Designing a minibinder against a PRC-barrel domain-containing protein

The target was a PRC-barrel domain-containing protein from the Bacteria candidate phyla.

Target sequence: MLKSITEIGNSRVIDFDDSRILGKVTNWIINPEQRKISAFLIKPTGLFKTTLAVSTMDVIEYGPKLIIVKNESALVAPQEVVHLPKLIRQRYKVLGNPVVTQANKKLGTVSELLFETIDSTIQRIYVEPNFLGALKQPDLIISADKIIQITPQKIVVQNDDYAWQPTKTTAIAAH

Starting binder sequence: NKDLERYRELRAALEGSLEALLDIIEKVIRLRAEGDKDGAREAEAEMIEKAGYFHFDAFKLKHFIEDYIARNN

Predicted starting complex, target first:
Amino acid sequence: MLKSITEIGNSRVIDFDDSRILGKVTNWIINPEQRKISAFLIKPTGLFKTTLAVSTMDVIEYGPKLIIVKNESALVAPQEVVHLPKLIRQRYKVLGNPVVTQANKKLGTVSELLFETIDSTIQRIYVEPNFLGALKQPDLIISADKIIQITPQKIVVQNDDYAWQPTKTTAIAAH
Amino acid sequence: NKDLERYRELRAALEGSLEALLDIIEKVIRLRAEGDKDGAREAEAEMIEKAGYFHFDAFKLKHFIEDYIARNN
């Protein structure tokens, strides 16, 4: 199932065992080499709480503005997860980053990211064009297999993007 | 009976979160019909949150059903 990262930024974390709200997602951590969401950063319920982390491997269900974990032990200090402090410092957010082709042509900025809930892999990015002259709704949806490189500053994609193709005939399946 | 008692707890929770969701859906529809665009947007955010709580309760009941069937096979 595909899930939106912008929705996840507003998600609550609920434990399955005790049906308690454990906290709220405040950030997500990307592993650029694996092309995955590695963890969510959580502000726990209560005053003066430090940020905790949930590995995507410990999420048992995603729902509308909702993450379900088995219990409270899924929330750990980020430094208790090997490599997570490194990924946090590297700041691979993707959302809001510029998108360029291999020929260094600017396509726009990332407005949305979809990931697969089964394996947490990044599947698609949505790119909002930077120019205002487009009267049509440009459909800049870029599949993850077109991504050449994810850096902290930009996303590099293949030169043969869909912006050069005419609008395709919509195939409306019989109802 | 522990299974019946557990089912009744899950049913009550699900009924509660469903009712809250249905109430907010009706509110969103009314606010849009009245032309209150700002009120409707605010209520839509709450609607999605209530949908999350409903999803959680449905997921718990589904898990109970699967476990119950597995234990009684």
């Amino acid at each position: 199932m595909l899930k939106s990262i912008t929705e996840i930024g507003n998600s609550r974390v609920i434990d399955f065992d005790d049906s308690r709200i454990l906290g709220k997602v405040t950030n997500w951590i990307i592993n650029p080499e694996q092309r995955k969401i590695s963890a969510f950063l959580i502000k726990p319920t209560g005053l003066f709480k430090t940020t905790l982390a949930v590995s995507t491997m410990d999420v048992i269900e995603y729902g509308p503005k909702l993450i379900i974990v088995k219990n409270e032990s899924a929330l750990v200090a980020p430094q208790e997860v090997v490599h997570l402090p490194k990924l946090i410092r590297q700041r691979y957010k993707v959302l809001g980053n510029p998108v360029v082709t291999q020929a260094n042509k600017k396509l726009g900025t990332v407005s949305e990211l979809l990931f697969e809930t089964i394996d947490s892999t990044i599947q698609r990015i949505y790119v909002e064009p930077n120019f205002l002259g487009a009267l049509k709704q440009p459909d800049l949806i870029i599949s993850a297999d077109k991504i050449i490189q994810i850096t902290p500053q930009k996303i590099v994609v293949q030169n043969d993007d869909y912006a050069w193709q005419p609008t395709k005939t919509t195939a409306i399946a019989a109802h | 009976n522990k299974d019946l008692e557990r089912y009744r707890e899950l049913r009550a929770a699900l009924e509660g979160s469903l009712e809250a969701l249905l109430d907010i859906i009706e509110k969103v529809i009314r606010l849009r019909a009245e032309g209150d665009k700002d009120g409707a947007r605010e209520a839509e955010a709450e609607m999605i949150e209530k949908a999350g709580y409903f999803h959680f309760d449905a997921f718990k009941l589904k898990h109970f059903i699967e476990d119950y069937i597995a234990r009684n096979n």

Every structure described here, and every gain, loss or lack of change in binding, was a computational estimate rather than a measurement.

We began with E49K/A51D/Y53F/H63F, and predicted affinity fell. The binder's Glu49 had formed a salt bridge with the target's Arg12, and lysine put a positive charge beside that arginine instead. The other edited positions kept their partners, so repulsion was a likely culprit.

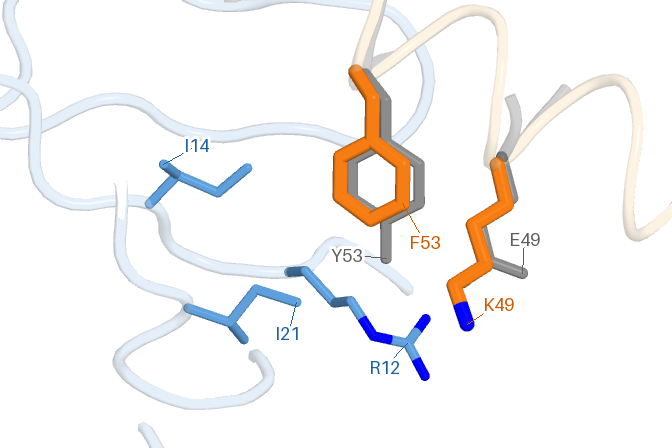
Y53F and E49K near the target's Arg12, Ile14 and Ile21, with old side chains gray, new ones orange and target residues blue. Here and below, any dashes link polar atoms that lie close in one sampled model; the text goes by what most predictions agree on, which may be fewer bonds.

E49D/A51G/Y53F/F56K was strongly disfavored by the calculation. It gave no reliable complex, so we had no new contacts to read. The binder's Phe56 had nestled among the target's Ile14, Phe16 and Ile68, where a charged lysine would plausibly be costly.

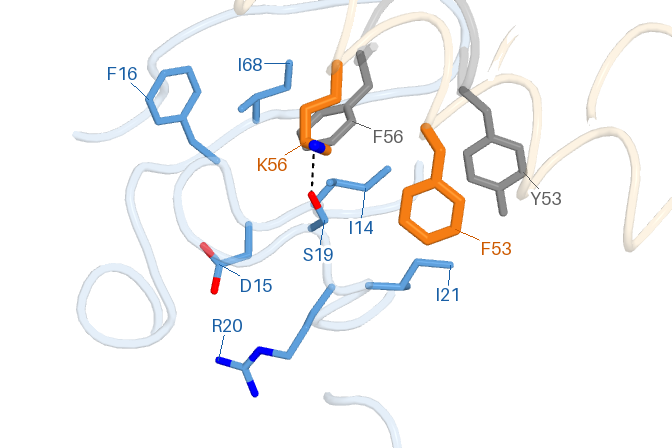
F56K and Y53F, with the target's Ile14, Phe16, Ile21 and Ile68.

With Y53L/F59S, predicted affinity fell sharply. The binder's Tyr53 had covered the target's Ile14 and Ile21, whereas leucine only grazed Arg12 and Ile14. Serine at 59 hydrogen-bonded to the target's Glu61 but gave up the ring's contacts with Phe16, Ile60 and Ile68. That bond was apparently poor payment for so much nonpolar surface.

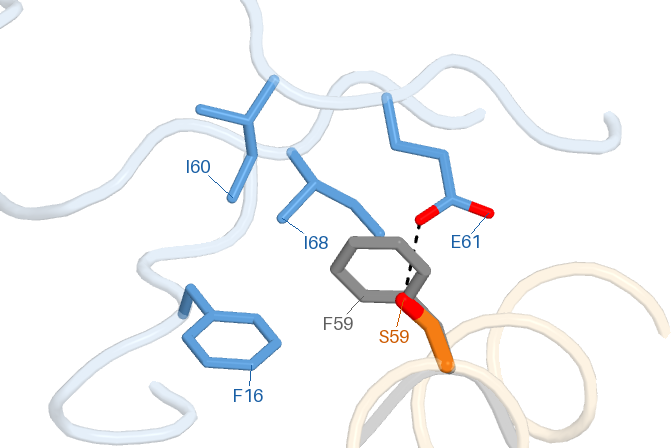
F59S, with the target's Phe16, Ile60, Glu61 and Ile68.

M47L/E49L/G52S/H63I was a poorer predicted binder. The new Ser52 hydrogen-bonded to the backbone of the target's Pro64, but Leu49 could make no salt bridge with Arg12. The binder's Tyr53 also slipped off the target's Ile14 and Ile21, and these losses may have outweighed the gain.

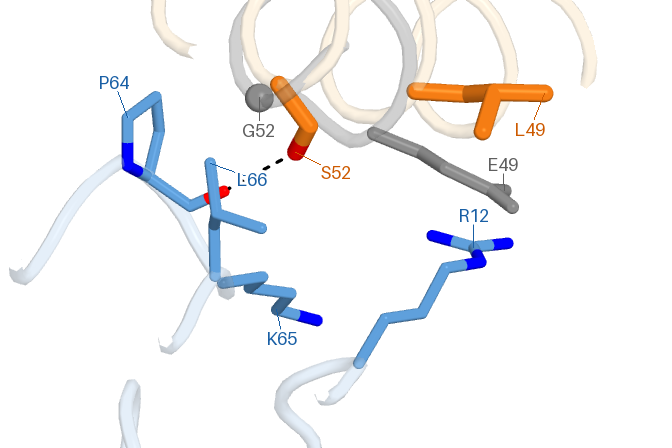
G52S and E49L, with the target's Arg12, Pro64, Lys65 and Leu66.

M47L/I48E/H63V/N73Q left predicted affinity about level. The binder's Glu48 lay against the target's Lys65 as isoleucine had, without forming a salt bridge, and Val63 took over histidine's contact with Phe16. Positions 47 and 73 made no lasting contact. The starting design remained the running best.

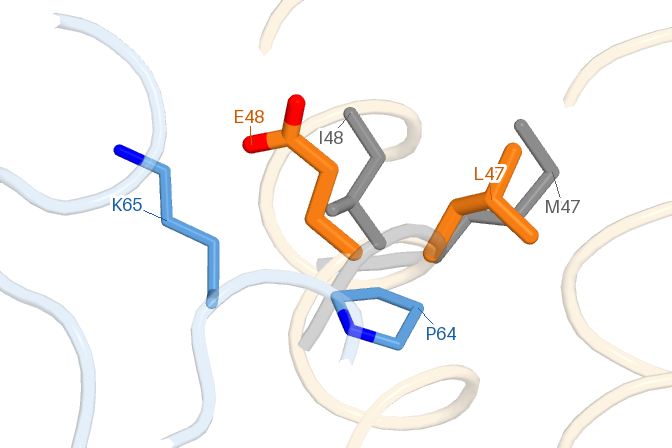
I48E and M47L, with the target's Pro64 and Lys65.

Then came Y7F/E49D/H55Y, which was predicted to strengthen binding. On the binder's second helix, Asp49 kept the salt bridge to the target's Arg12 and added one to Lys65. Tyr55 preserved histidine's hydrogen bond to the target's Glu61 and its seat against Gly63, Pro64 and Leu66. Phe7, on the first helix, had no steady partner. Either the extra charge pairing or the larger ring might have helped, and all three edits entered the running best.

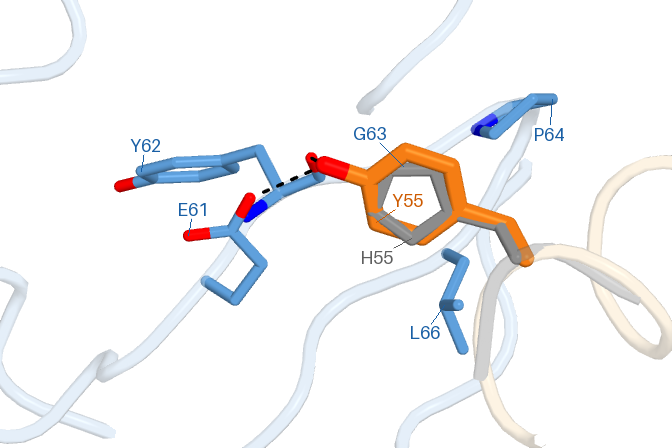
H55Y, with the target's Glu61, Gly63, Pro64 and Leu66.

A51N/F59M was a much poorer predicted binder. Asn51 only brushed the target's Pro64, where alanine had rested, while Met59 reached the same partners as phenylalanine. Elsewhere the binder's Asp49 lost the target's Lys65, and its Tyr53 lost Arg12 and Ile14. Perhaps a flexible chain seated the helix less well than a flat ring.

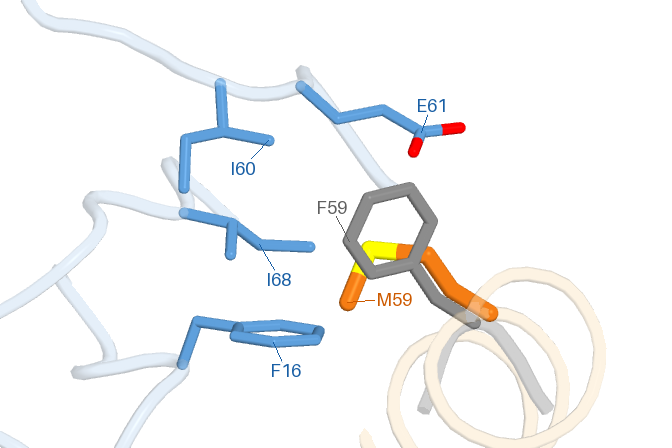
F59M, with the target's Phe16, Ile60, Glu61 and Ile68.

The calculation heavily disfavored Y55S/H63F, and no dependable binding arrangement emerged. Serine was probably too small to replace the binder's Tyr55, which had spanned the target from Glu61 to Leu66, though Phe63 may have contributed too.

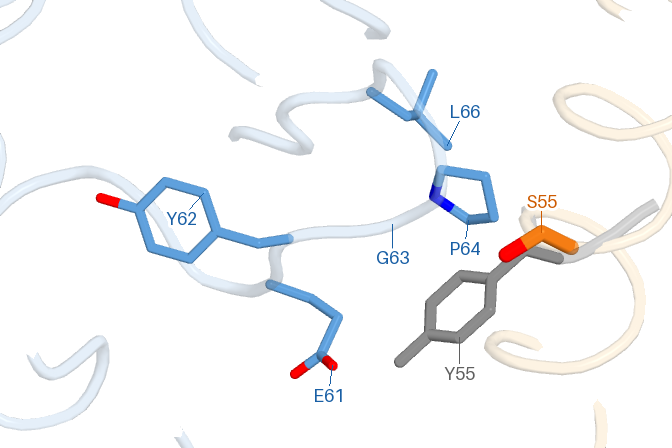
Y55S, with the target's Glu61, Gly63, Pro64 and Leu66.

With A45E/I48E/G52A/F56L, predicted affinity rose. The binder's Ala45 had made no steady contact, but glutamate formed salt bridges with the target's Arg12 and Lys24, along with a backbone hydrogen bond to Arg12. Glu48 now paired with Arg12 and Lys65, while Asp49 released Lys65 and touched Ile21. So the binder offered a cluster of acids to a basic patch.

On the nonpolar side, Ala52 settled against the target's Leu66, which glycine had scarcely reached, and Leu56 retained phenylalanine's contacts with Ile14, Phe16 and Ile68. We could not divide the credit, and the whole set was carried into the running best.

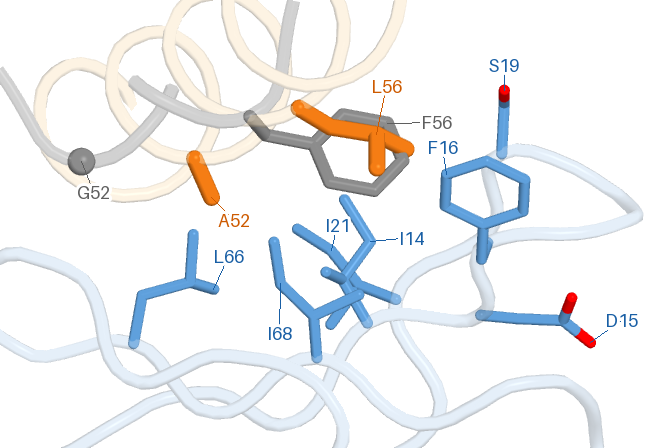
F56L and G52A, with the target's Ile14, Phe16, Leu66 and Ile68.

E45Q/E48Q/Y53R was predicted to weaken binding. Both glutamines hydrogen-bonded to the target's Arg12, but their salt bridges were gone, which suggested that charge itself mattered. The binder's Arg53 also traded contact with the target's Ile14 for a hydrogen bond to the Ser19 backbone.

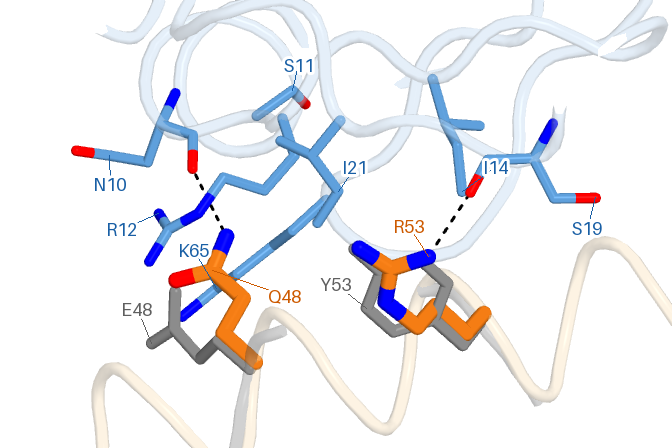
E48Q and Y53R, with the target's Arg12, Ile14, Ser19, Ile21 and Lys65.

Y53E/F59L/K60M sent predicted affinity down steeply, leaving no trustworthy complex. It removed two aromatic rings, along with the amine through which the binder's Lys60 had hydrogen-bonded to the target's Ser19 and Phe16 backbone. Any of these could have been responsible.

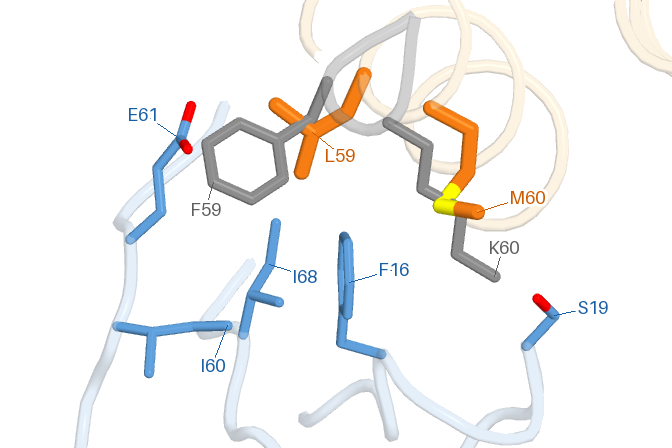
F59L and K60M, with the target's Phe16, Ser19, Glu61 and Ile68.

E45D/E48K was disfavored by the calculation. The binder's Asp45 kept glutamate's interactions, whereas Lys48 still touched the target's Arg12 but lost the salt bridges to it and Lys65. The charge reversal was therefore the likelier cause.

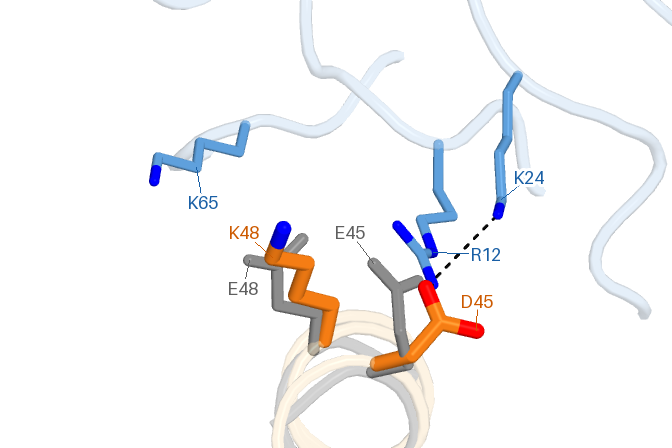
E45D and E48K, with the target's Arg12, Lys24 and Lys65.

For D49E/Y53R, the fall in predicted affinity was large. Glu49 still touched the target's Ile21 but no longer paired with Arg12, although glutamate had done so in the starting design. The shorter acid may have fitted better once its neighbors were acidic. The binder's Arg53 again gave up the target's Ile14 and bonded to the Ser19 backbone.

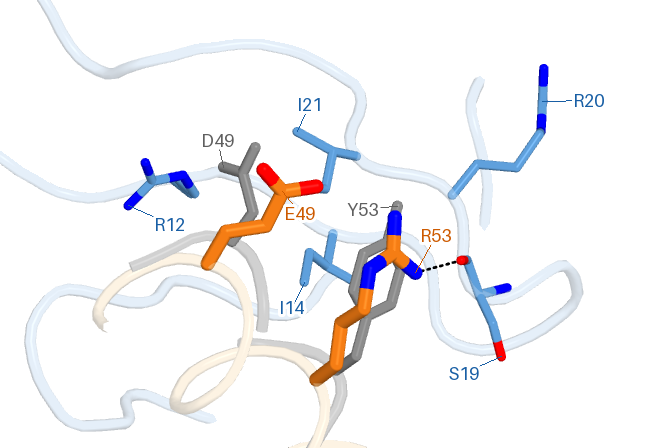
Y53R and D49E, with the target's Arg12, Ile14, Ser19 and Ile21.

E45D/E48L/A52Y/K60D was predicted to weaken binding greatly, and its placement on the target was unresolved. Leu48 removed a charge pairing, Asp60 could not donate lysine's side-chain hydrogen bonds, and Tyr52 may have crowded the target's Leu66.

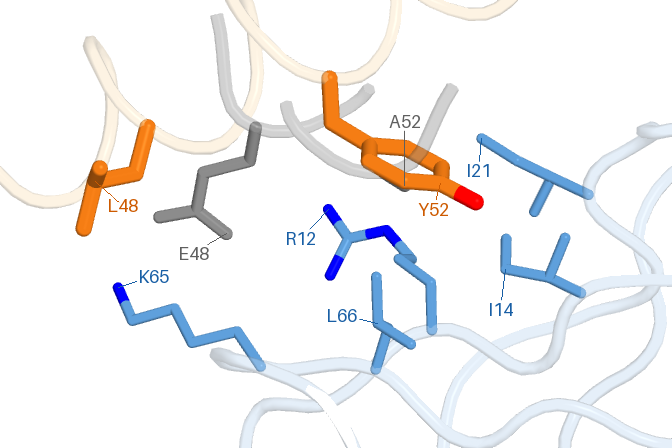
A52Y and E48L, with the target's Arg12, Lys65 and Leu66.

E48R/D49E/F59T also made a far poorer predicted binder. Arg48 brought a like charge close to the target's Lys65, and Glu49 again made no salt bridge with Arg12. Thr59 reached only the target's Ile68, losing Phe16 and Glu61. A new salt bridge from the binder's Lys62 to that Glu61 apparently could not compensate.

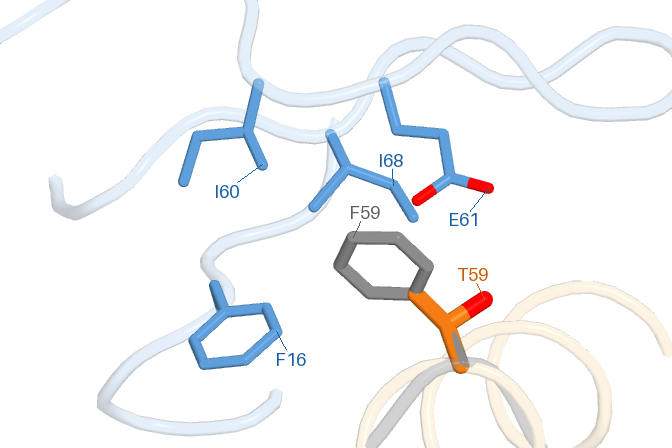
F59T, with the target's Phe16, Ile60, Glu61 and Ile68.

Predicted affinity dropped markedly with E48R/F59A/K60E, for which no convincing complex was found. The earlier contacts suggested why: an acid facing the target's basic patch had turned positive, and the binder's Phe59 and Lys60, both partners of the target's Phe16, were gone.

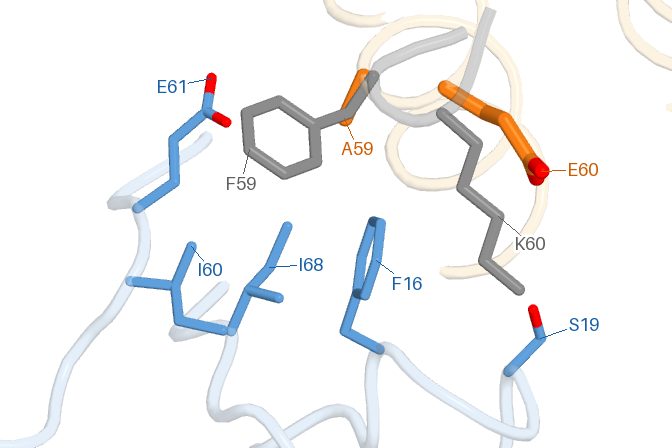
F59A and K60E, with the target's Phe16, Ser19, Glu61 and Ile68.

G16D/D49L/Y53R/Y55H was strongly disfavored by the calculation. The binder's Asp16 had no steady partner. Leu49 lost the salt bridge to the target's Arg12, Arg53 left both Ile14 and Ile21, and His55 held Glu61 but lost Ile68. Even the binder's unedited Glu45 lost its salt bridges, so the disturbance seemed to spread along the helix.

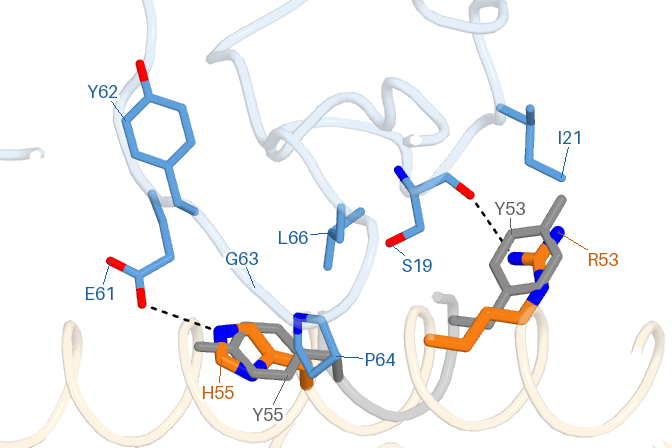
Y55H and Y53R, with the target's Ser19, Ile21, Glu61 and Leu66.

A33G/H63V was a better predicted binder and became the running best. Neither position, 33 on the first helix or 63 on the second, touched the target steadily before or after, so the contacts did not explain the gain.

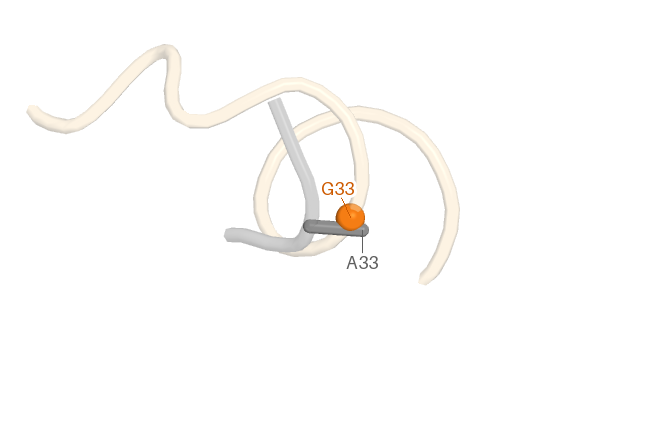
A33G, with no target residue close enough to be drawn.

That variant was the best overall, with a confidently modelled interface and a predicted affinity far above the start. It carried Y7F/A33G/A45E/I48E/E49D/G52A/H55Y/F56L/H63V.

Final binder sequence: NKDLERFRELRAALEGSLEALLDIIEKVIRLRGEGDKDGAREAEEEMEDKAAYFYLDAFKLKVFIEDYIARNN

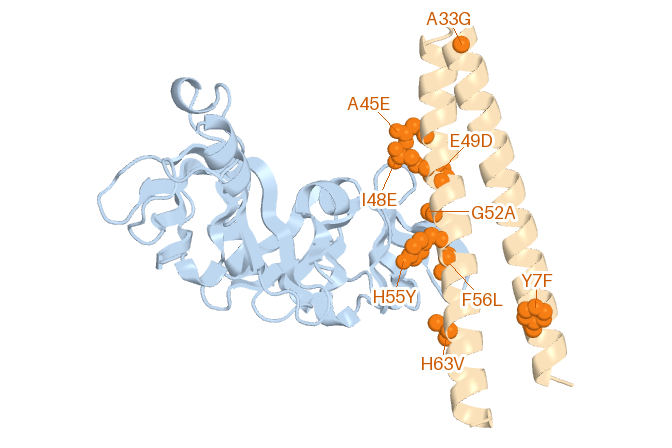
The final complex, with the target pale blue, the binder pale orange and side chains that differ from the start as orange spheres.

So what did this target want? The edits came in groups, so these lessons were inferences, but the predictions favored one face of the binder's second helix carrying the interface. At one end they favored acids, Glu45, Glu48 and Asp49, facing the target's Arg12, Lys24 and Lys65. Further along they favored a small Ala52 against the target's Leu66, Tyr53 over Ile14 and Ile21, and a nonpolar residue such as Leu56 among Ile14, Phe16 and Ile68. They also favored Tyr55 hydrogen-bonding to the target's Glu61, an aromatic Phe59 against Phe16 and Ile68, and Lys60 donating hydrogen bonds to Ser19 and the Phe16 backbone.

The predictions disfavored variants that neutralized or reversed the acids, put a charge at 56, placed a bulky ring at 52 or shrank 55. Every variant that replaced the binder's Tyr53, Phe59 or Lys60 was a poorer predicted binder, making those the residues to keep.